# A minibinder for a DUF177 protein, one side chain at a time

How do you cover a greasy surface that has charges scattered through it? Burying hydrophobic side chains is favorable, but covering a charge without giving it a partner is costly. That is the problem posed by our target, the DUF177 domain-containing protein from Porphyromonas macacae. Every structure and outcome here comes from computation, and none from measurement.

The target: MEQSAKYTLKLKSLPEGKEDFDFQLDEKYFAQLESNVINSGCVRMQGTIERVGTVFTINMRFEGNIETVCDRCLAPLTVPVDTEARLIVKFGETYIEESDEIVIVPEQEGTIDLGWHMYEFILLSLPMQRMHETGECDPEMMAVINRYEANEATTDTQQTDPRWEALKQLKNKKDL

The starting binder: GKSDDEKYRELDALIEAERFDEFERKHDEYYGEAIRALGRGISRRAMRDALDLLALFRKERMAWMKRVVQ

Backbone model:
């Protein structure tokens, strides 16, 4: 509804040429994504949209921080965001992501929702591995890991590893 | 190398065979390669979903480890 419209640009009414816009990507924005990577954040997106005929070029700059977890110990970790992205939007009959940079939207509606696109640009800008500096991991979490690895080396567990349940659910796909 | 379809089939087979540690290593390898290669043919949505799966996997692994060592 109106909340889903917060990150939507109306394209049909845009004049030829460039226009500036911005979004504040706050705790509510990140919470609605239900991301397993980004728990929260405070990121400002500053953008320009340029219309030439029926082709719209959107350039975006993202600056701020996101809250995630360390890939080693899973304790909280803040990661800075400073990245740029481009999206080219064209009118067509149906919604099509023609490439990573080119999106076709229905001309009848004449809008583009940037919500998921912005999240993807932020997510893919993050370092592949995100970890505390050496020795900075949470000691209680590291103790769990170290003890588990010692047990795995010397005994079989009797319990089914529940990691497969989560993977099977994701394999079945989070449609919508 | 391998096509994206071959990589996805390999990952699915590892899930079905319950080869968890091997799945984790291959998942990291394949999606790390795609992200670092900039401009590869894999879609942003596919990469998003892969990274989300890896993060969920790590959360579940920690929860499991805590239960086992208690």
């Amino acid at each position: 509804m109106e909340q889903s419209a917060k990150y939507t640009l109306k394209l049909k009414s845009l004049p030829e040429g460039k226009e500036d816009f911005d979004f504040q990507l706050d705790e509510k924005y990140f919470a609605q994504l239900e991301s397993n990577v980004i728990n929260s954040g405070c990121v400002r997106m500053q953008g320009t949209i340029e219309r030439v005929g029926t082709v719209f070029t959107i350039n975006m700059r993202f600056e701020g921080n996101i809250e995630t977890v360390c890939d080693r110990c899973l304790a909280p970790l803040t990661v800075p965001v400073d990245t740029e992205a481009r999206l080219i939007v064209k009118f067509g009959e149906t919604y099509i992501e023609e490439s990573d940079e080119i999106v076709i939207v229905p001309e009848q509606e004449g809008t583009i929702d940037l919500g998921w696109h912005m999240y993807e640009f932020i997510l893919l800008s993050l370092p592949m591995q995100r970890m505390h500096e050496t020795g900075e991991c949470d000691p209680e979490m590291m103790a769990v890991i170290n003890r588990y690895e010692a047990n795995e080396a010397t005994t079989d567990t009797q319990q089914t590893d529940p990691r497969w349940e989560a993977l099977k659910q994701l394999k079945n796909k989070k449609d919508l | 190398g391998k096509s994206d379809d071959e990589k996805y089939r390999e990952l699915d087979a590892l899930i079905e065979a319950e080869r968890f540690d091997e799945f984790e290593r291959k998942h990291d390898e394949y999606y790390g390669e795609a992200i670092r290669a900039l401009g590869r043919g894999i879609s942003r949505r596919a990469m998003r979903d892969a990274l989300d799966l890896l993060a969920l996997f790590r959360k579940e692994r920690m929860a499991w480890m805590k239960r086992v060592v208690q």

Our 70-residue binder works mainly through its third helix, which runs from the target's acidic Asp100 and Glu120, past its Asn36 loop, to its Tyr148. All edits are in the binder, and any residue numbered above 70 is the target's.

## Around the target's Tyr148 and Trp164

We begin with R61H, which probably binds far better than the starting design. Arg61, in the third helix, lies against the target's Arg163, positive beside positive. The mostly neutral histidine only grazes Tyr148, so the likely benefit is relief from repulsion. The binder also shifts, bringing its Leu38 onto Met128. We carry R61H forward.

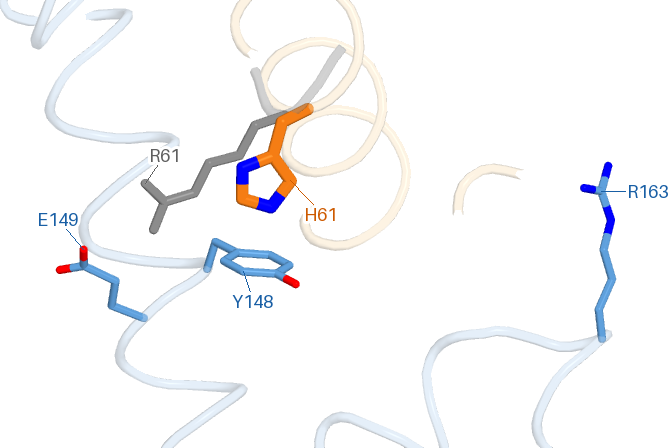
R61H with the target's Tyr148, Glu149 and Arg163, showing the old side chain in gray, the new in orange and target residues in blue. The close-ups each come from a single predicted structure, whose polar contacts are dashed; only those that persist from model to model count as bonds in the text.

The predicted affinity of E22Y, set against the best design so far, comes out far behind. Glu22, in the second helix, has no lasting partner, while tyrosine reaches the target's Trp164. But the binder moves and its Leu38 leaves Met128, so the new aromatic contact may cost a better fit elsewhere.

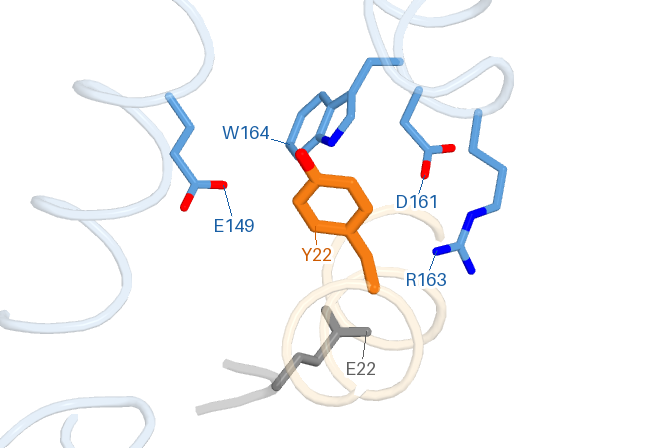
E22Y near the target's Arg163 and Trp164, with the old binder overlaid on the new pose.

Under M65F, modelled affinity drops sharply. Late in the third helix, Met65 rests on the target's Tyr148. Phenylalanine adds Ile145, but the pose changes and the binder's Trp64 loses Tyr148. Perhaps a rigid ring cannot settle where a flexible chain does.

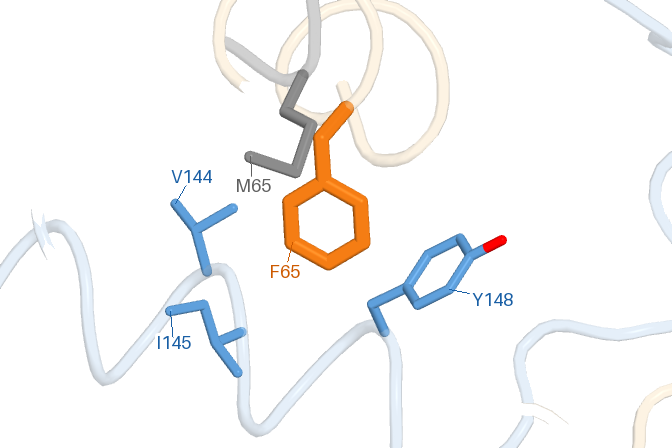
M65F with the target's Val144, Ile145 and Tyr148.

## The Asn36 loop and Glu120

If I had to sum up the prediction for D52S in a word, it'd be worse. From the middle of the third helix, Asp52 hydrogen-bonds to both the side chain and backbone of the target's Asn36. Serine keeps only the side-chain bond, probably lacking the reach to do both.

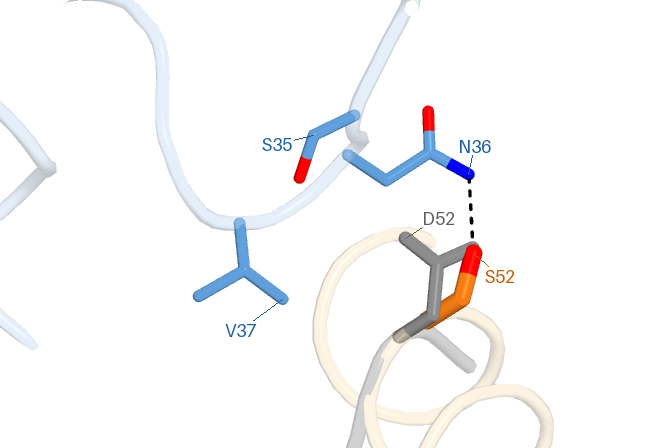
D52S with the target's Ser35, Asn36 and Val37.

Relative to the best design so far, R45W probably binds far worse. Arg45, early in the third helix, only brushes the target's Glu120, and tryptophan brushes Glu97 and Glu120 in a shifted pose. Charges attract at a distance, so the arginine may matter without close contact.

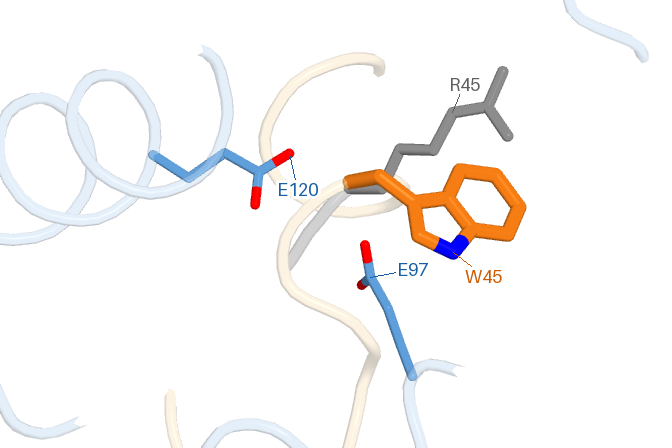
R45W with the target's Glu97 and Glu120.

The computed affinity of L56E falls far behind. The binder's Leu56 lies against the target's Asn36, which glutamate hardly reaches once the binder shifts. We seem to have traded useful packing for a charge that prefers water.

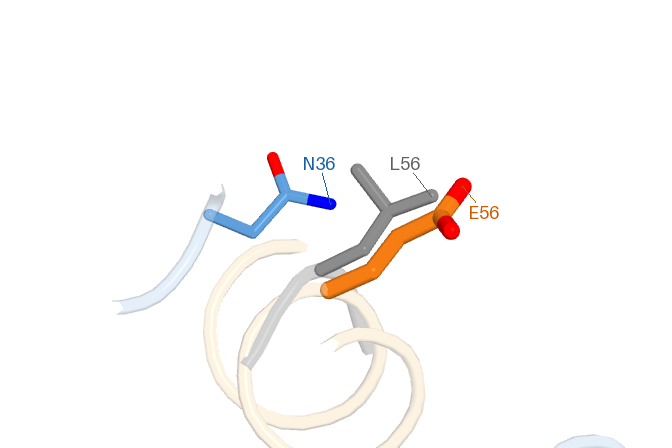
L56E with the target's Asn36.

With R48L, expected affinity goes down steeply. The binder's Arg48 lays its long chain against Trp116, Tyr119 and Leu123 and forms a salt bridge with Glu120. Leucine still packs, but loses both aromatics and the bridge, while the binder's Arg44 loses its hydrogen bond to His117. This spot appears to need length and charge together.

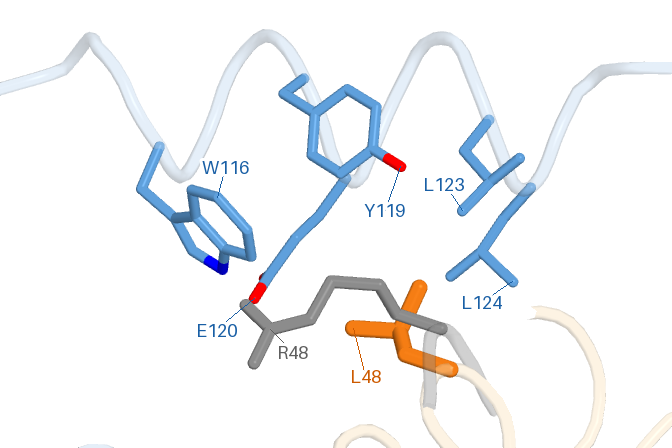
R48L with the target's Trp116, Tyr119, Glu120, Leu123 and Leu124.

## The two ends of the third helix

My verdict on the prediction for V69L is much worse. Val69, at the binder's tip, sits against Arg147 and Tyr148. Leucine adds Val144, but the binder moves, its Arg58 no longer resting on Asp71 nor its Leu38 on Met128. That rearrangement may be the cost.

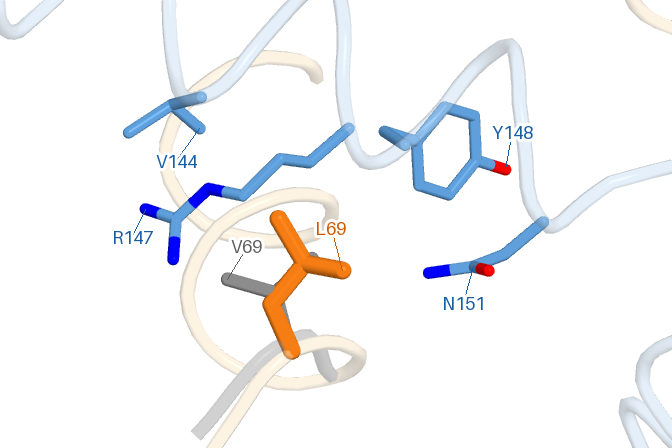
V69L with the target's Val144, Arg147, Tyr148 and Asn151.

Next door, V68T probably binds about the same as the best design so far. Threonine has nearly valine's shape and keeps the contact with the target's Tyr148, which suggests room for a hydroxyl here. We keep valine.

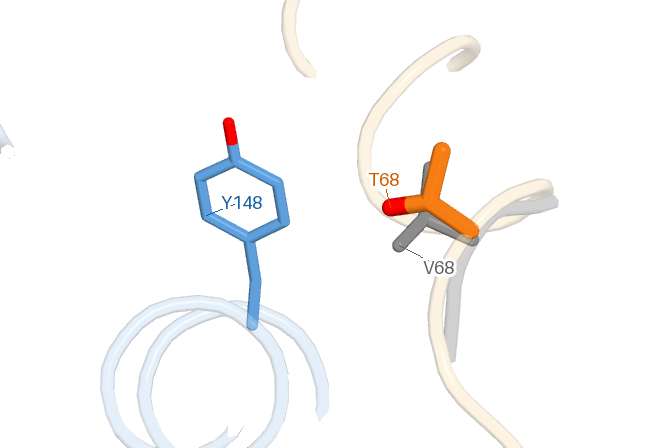
V68T with the target's Tyr148.

In predicted affinity, M65I comes out far behind. Isoleucine still meets Tyr148, but the pose changes and the binder's Lys66 loses Val144, as it does with phenylalanine. Both results suggest that methionine's slim, flexible shape matters.

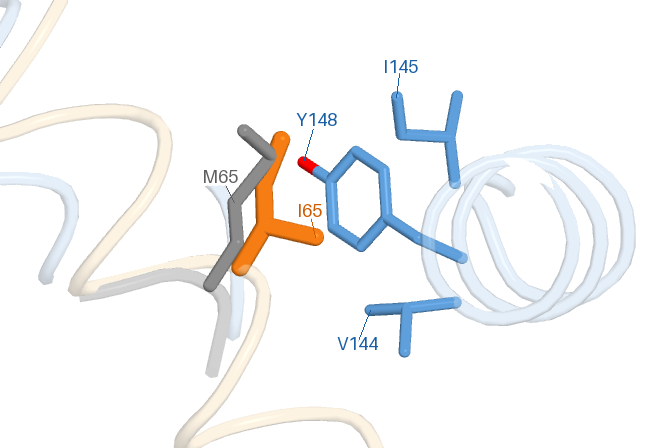
M65I with the target's Val144, Ile145 and Tyr148.

Under I42L, modelled affinity falls a long way. In the binder's loop before the third helix, either residue only skims the target's Asp100. The binder shifts and its Leu38 leaves Met128, but the local contacts don't explain why.

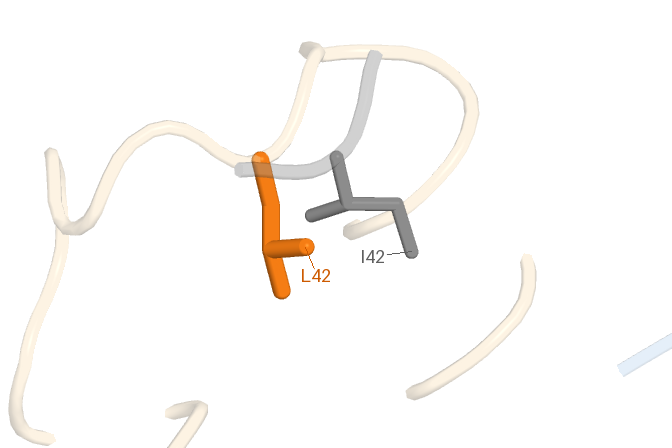
I42L, with no target residue near enough to draw.

For M62L, the short version is a much worse prediction. The binder's Met62 spans a hydrophobic patch of Leu74, Met141 and Ile145. Leucine loses Ile145 as the pose changes, plausibly because it is shorter and branched.

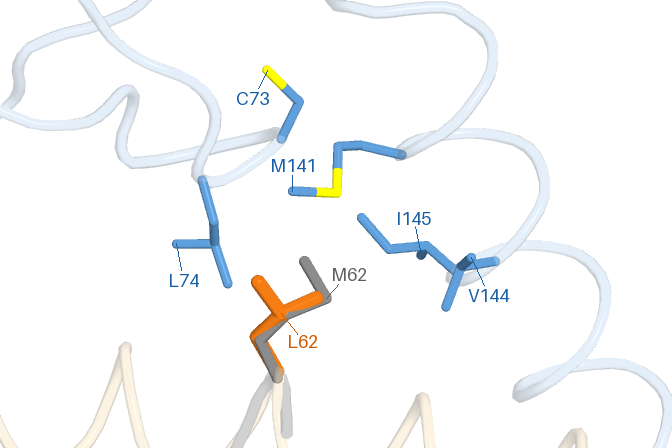
M62L with the target's Leu74, Met141 and Ile145.

## The acidic patch and the periphery

Relative to the best design so far, R44Q probably binds far worse. At the head of the third helix, Arg44 hydrogen-bonds to Asp100 and His117, pairs with Glu120 and leans on Phe121 and Leu124. Glutamine yields no reliable pose, so we cannot say which loss matters.

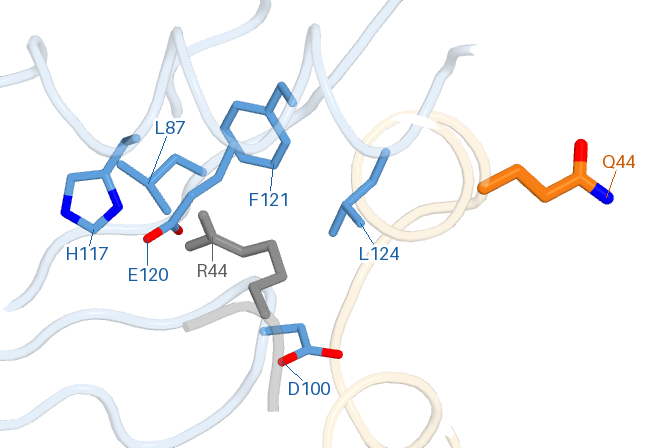
R44Q overlaid on the earlier pose, with the target's Asp100, His117, Glu120 and Phe121.

The predicted affinity of D12K comes out ahead. Neither side chain at this first-helix position holds on to the target, though the binder shifts and its Lys66 gains Met141. Long-range electrostatics might contribute, but direct contacts offer no explanation. The best design so far is now R61H+D12K.

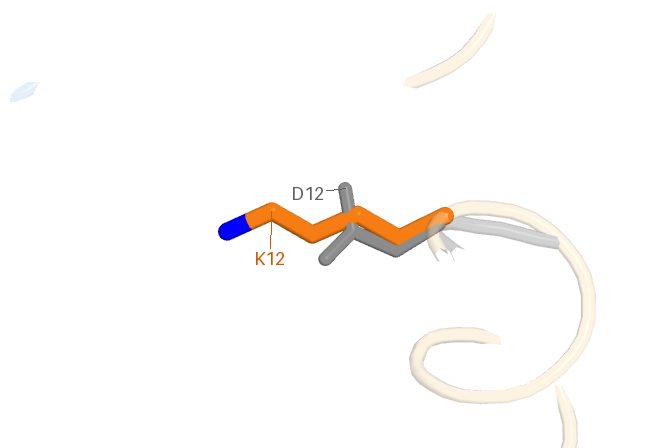
D12K, with the old binder overlaid on the new pose and no target residue near enough to draw.

Under R45E, expected affinity drops steeply. The binder's Arg45 now skims both Glu97 and Glu120, and glutamate gives no trustworthy pose. An acid beside two acids probably repels them.

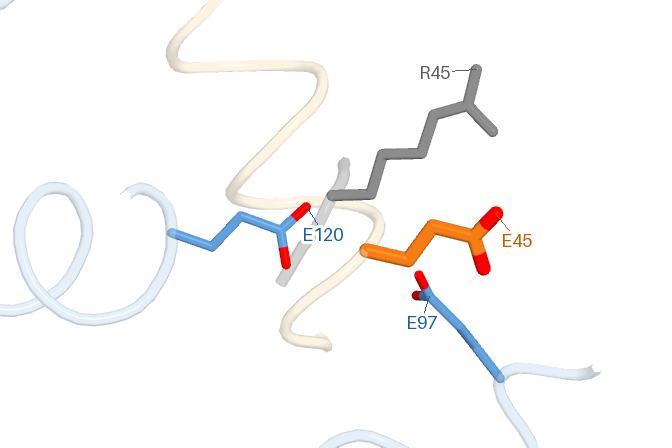
R45E with the target's Glu97 and Glu120.

Now V69L again, on this newer binder, and in a word the prediction is neutral. Leucine keeps Arg147 and Tyr148 and adds Leu167, but loses valine's backbone hydrogen bond to Arg147. This time the pose holds, so the earlier penalty seems to depend on context. Valine stays.

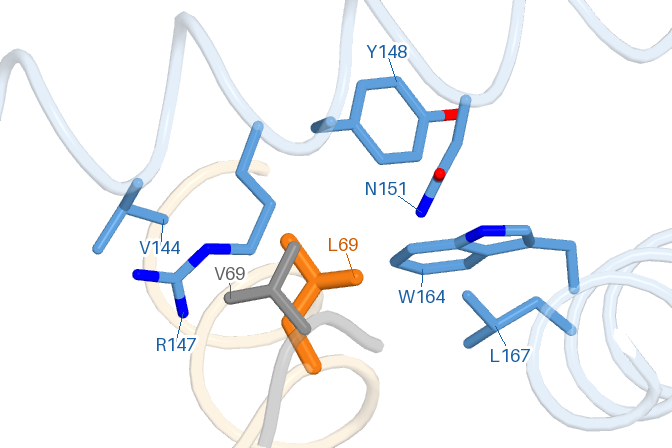
V69L with the target's Arg147, Tyr148 and Leu167.

Compared with the best design so far, R45L probably binds far worse. Leucine offers the target's Glu97 and Glu120 no countercharge, and no dependable pose emerges. Aromatic, acidic and aliphatic replacements all point to the value of a positive charge here.

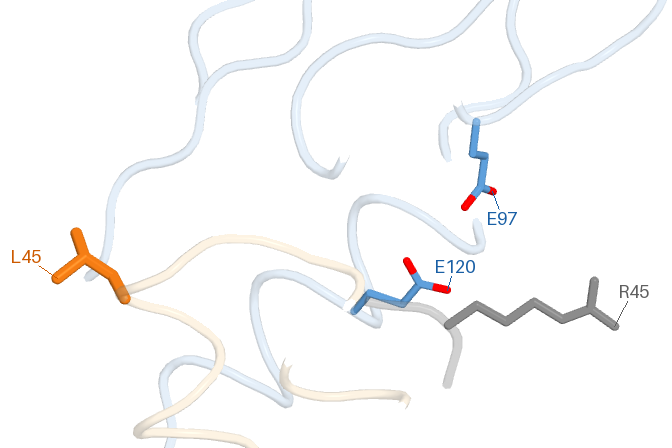
R45L overlaid on the earlier pose, with the target's Glu97 and Glu120.

The computed affinity of R44N comes out about even. Asparagine keeps the backbone hydrogen bond to Asp100 and the contact with Leu124, but gives up His117, Phe121 and Glu120. The binder's Arg45 now forms salt bridges with Glu97 and Glu120, apparently compensating. So arginine is not essential at 44, though why glutamine fares differently is unclear. We retain Arg44.

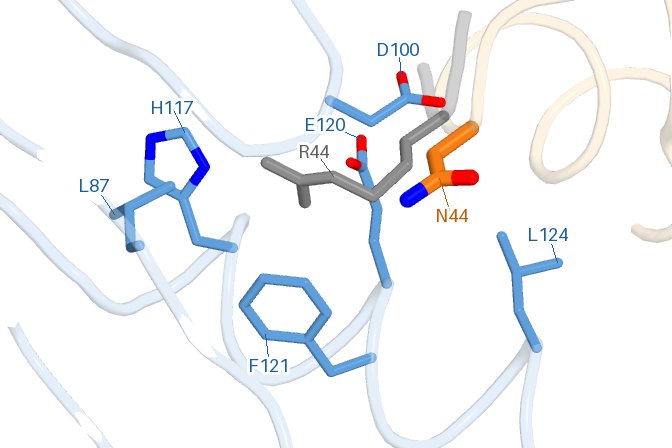
R44N with the target's Asp100, His117, Glu120 and Leu124.

## What this surface asks for

The best design overall is R61H+D12K, with a confidently modelled interface and far better predicted binding than the start.

Its sequence: GKSDDEKYRELKALIEAERFDEFERKHDEYYGEAIRALGRGISRRAMRDALDLLALFRKEHMAWMKRVVQ

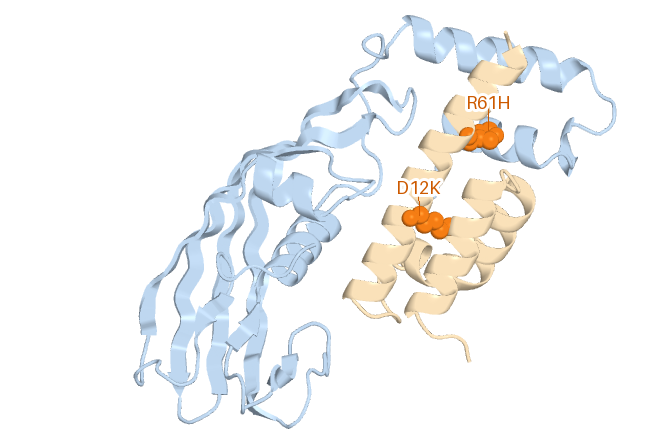
The final complex, with the target in pale blue, the binder in pale orange and the changed side chains as orange spheres.

The predictions favor positive charge facing the target's Glu97 and Glu120, with arginine at binder positions 45 and 48, and arginine or asparagine at 44 to meet Asp100. Mid-helix, they favor Asp52 and Leu56 against the target's Asn36. Further along, they prefer flexible methionines at 62 and 65, for the Leu74, Met141 and Ile145 patch and for Tyr148. Small branched side chains serve at 68 and 69. Away from the main contacts, they favor Lys12 and Ile42, for reasons that remain unclear.

They argue against arginine at 61 beside the target's Arg163, acids at 45 or 56, and tyrosine at 22. And be wary of adding bulk just to gain a contact, because in these models it often moves the whole binder.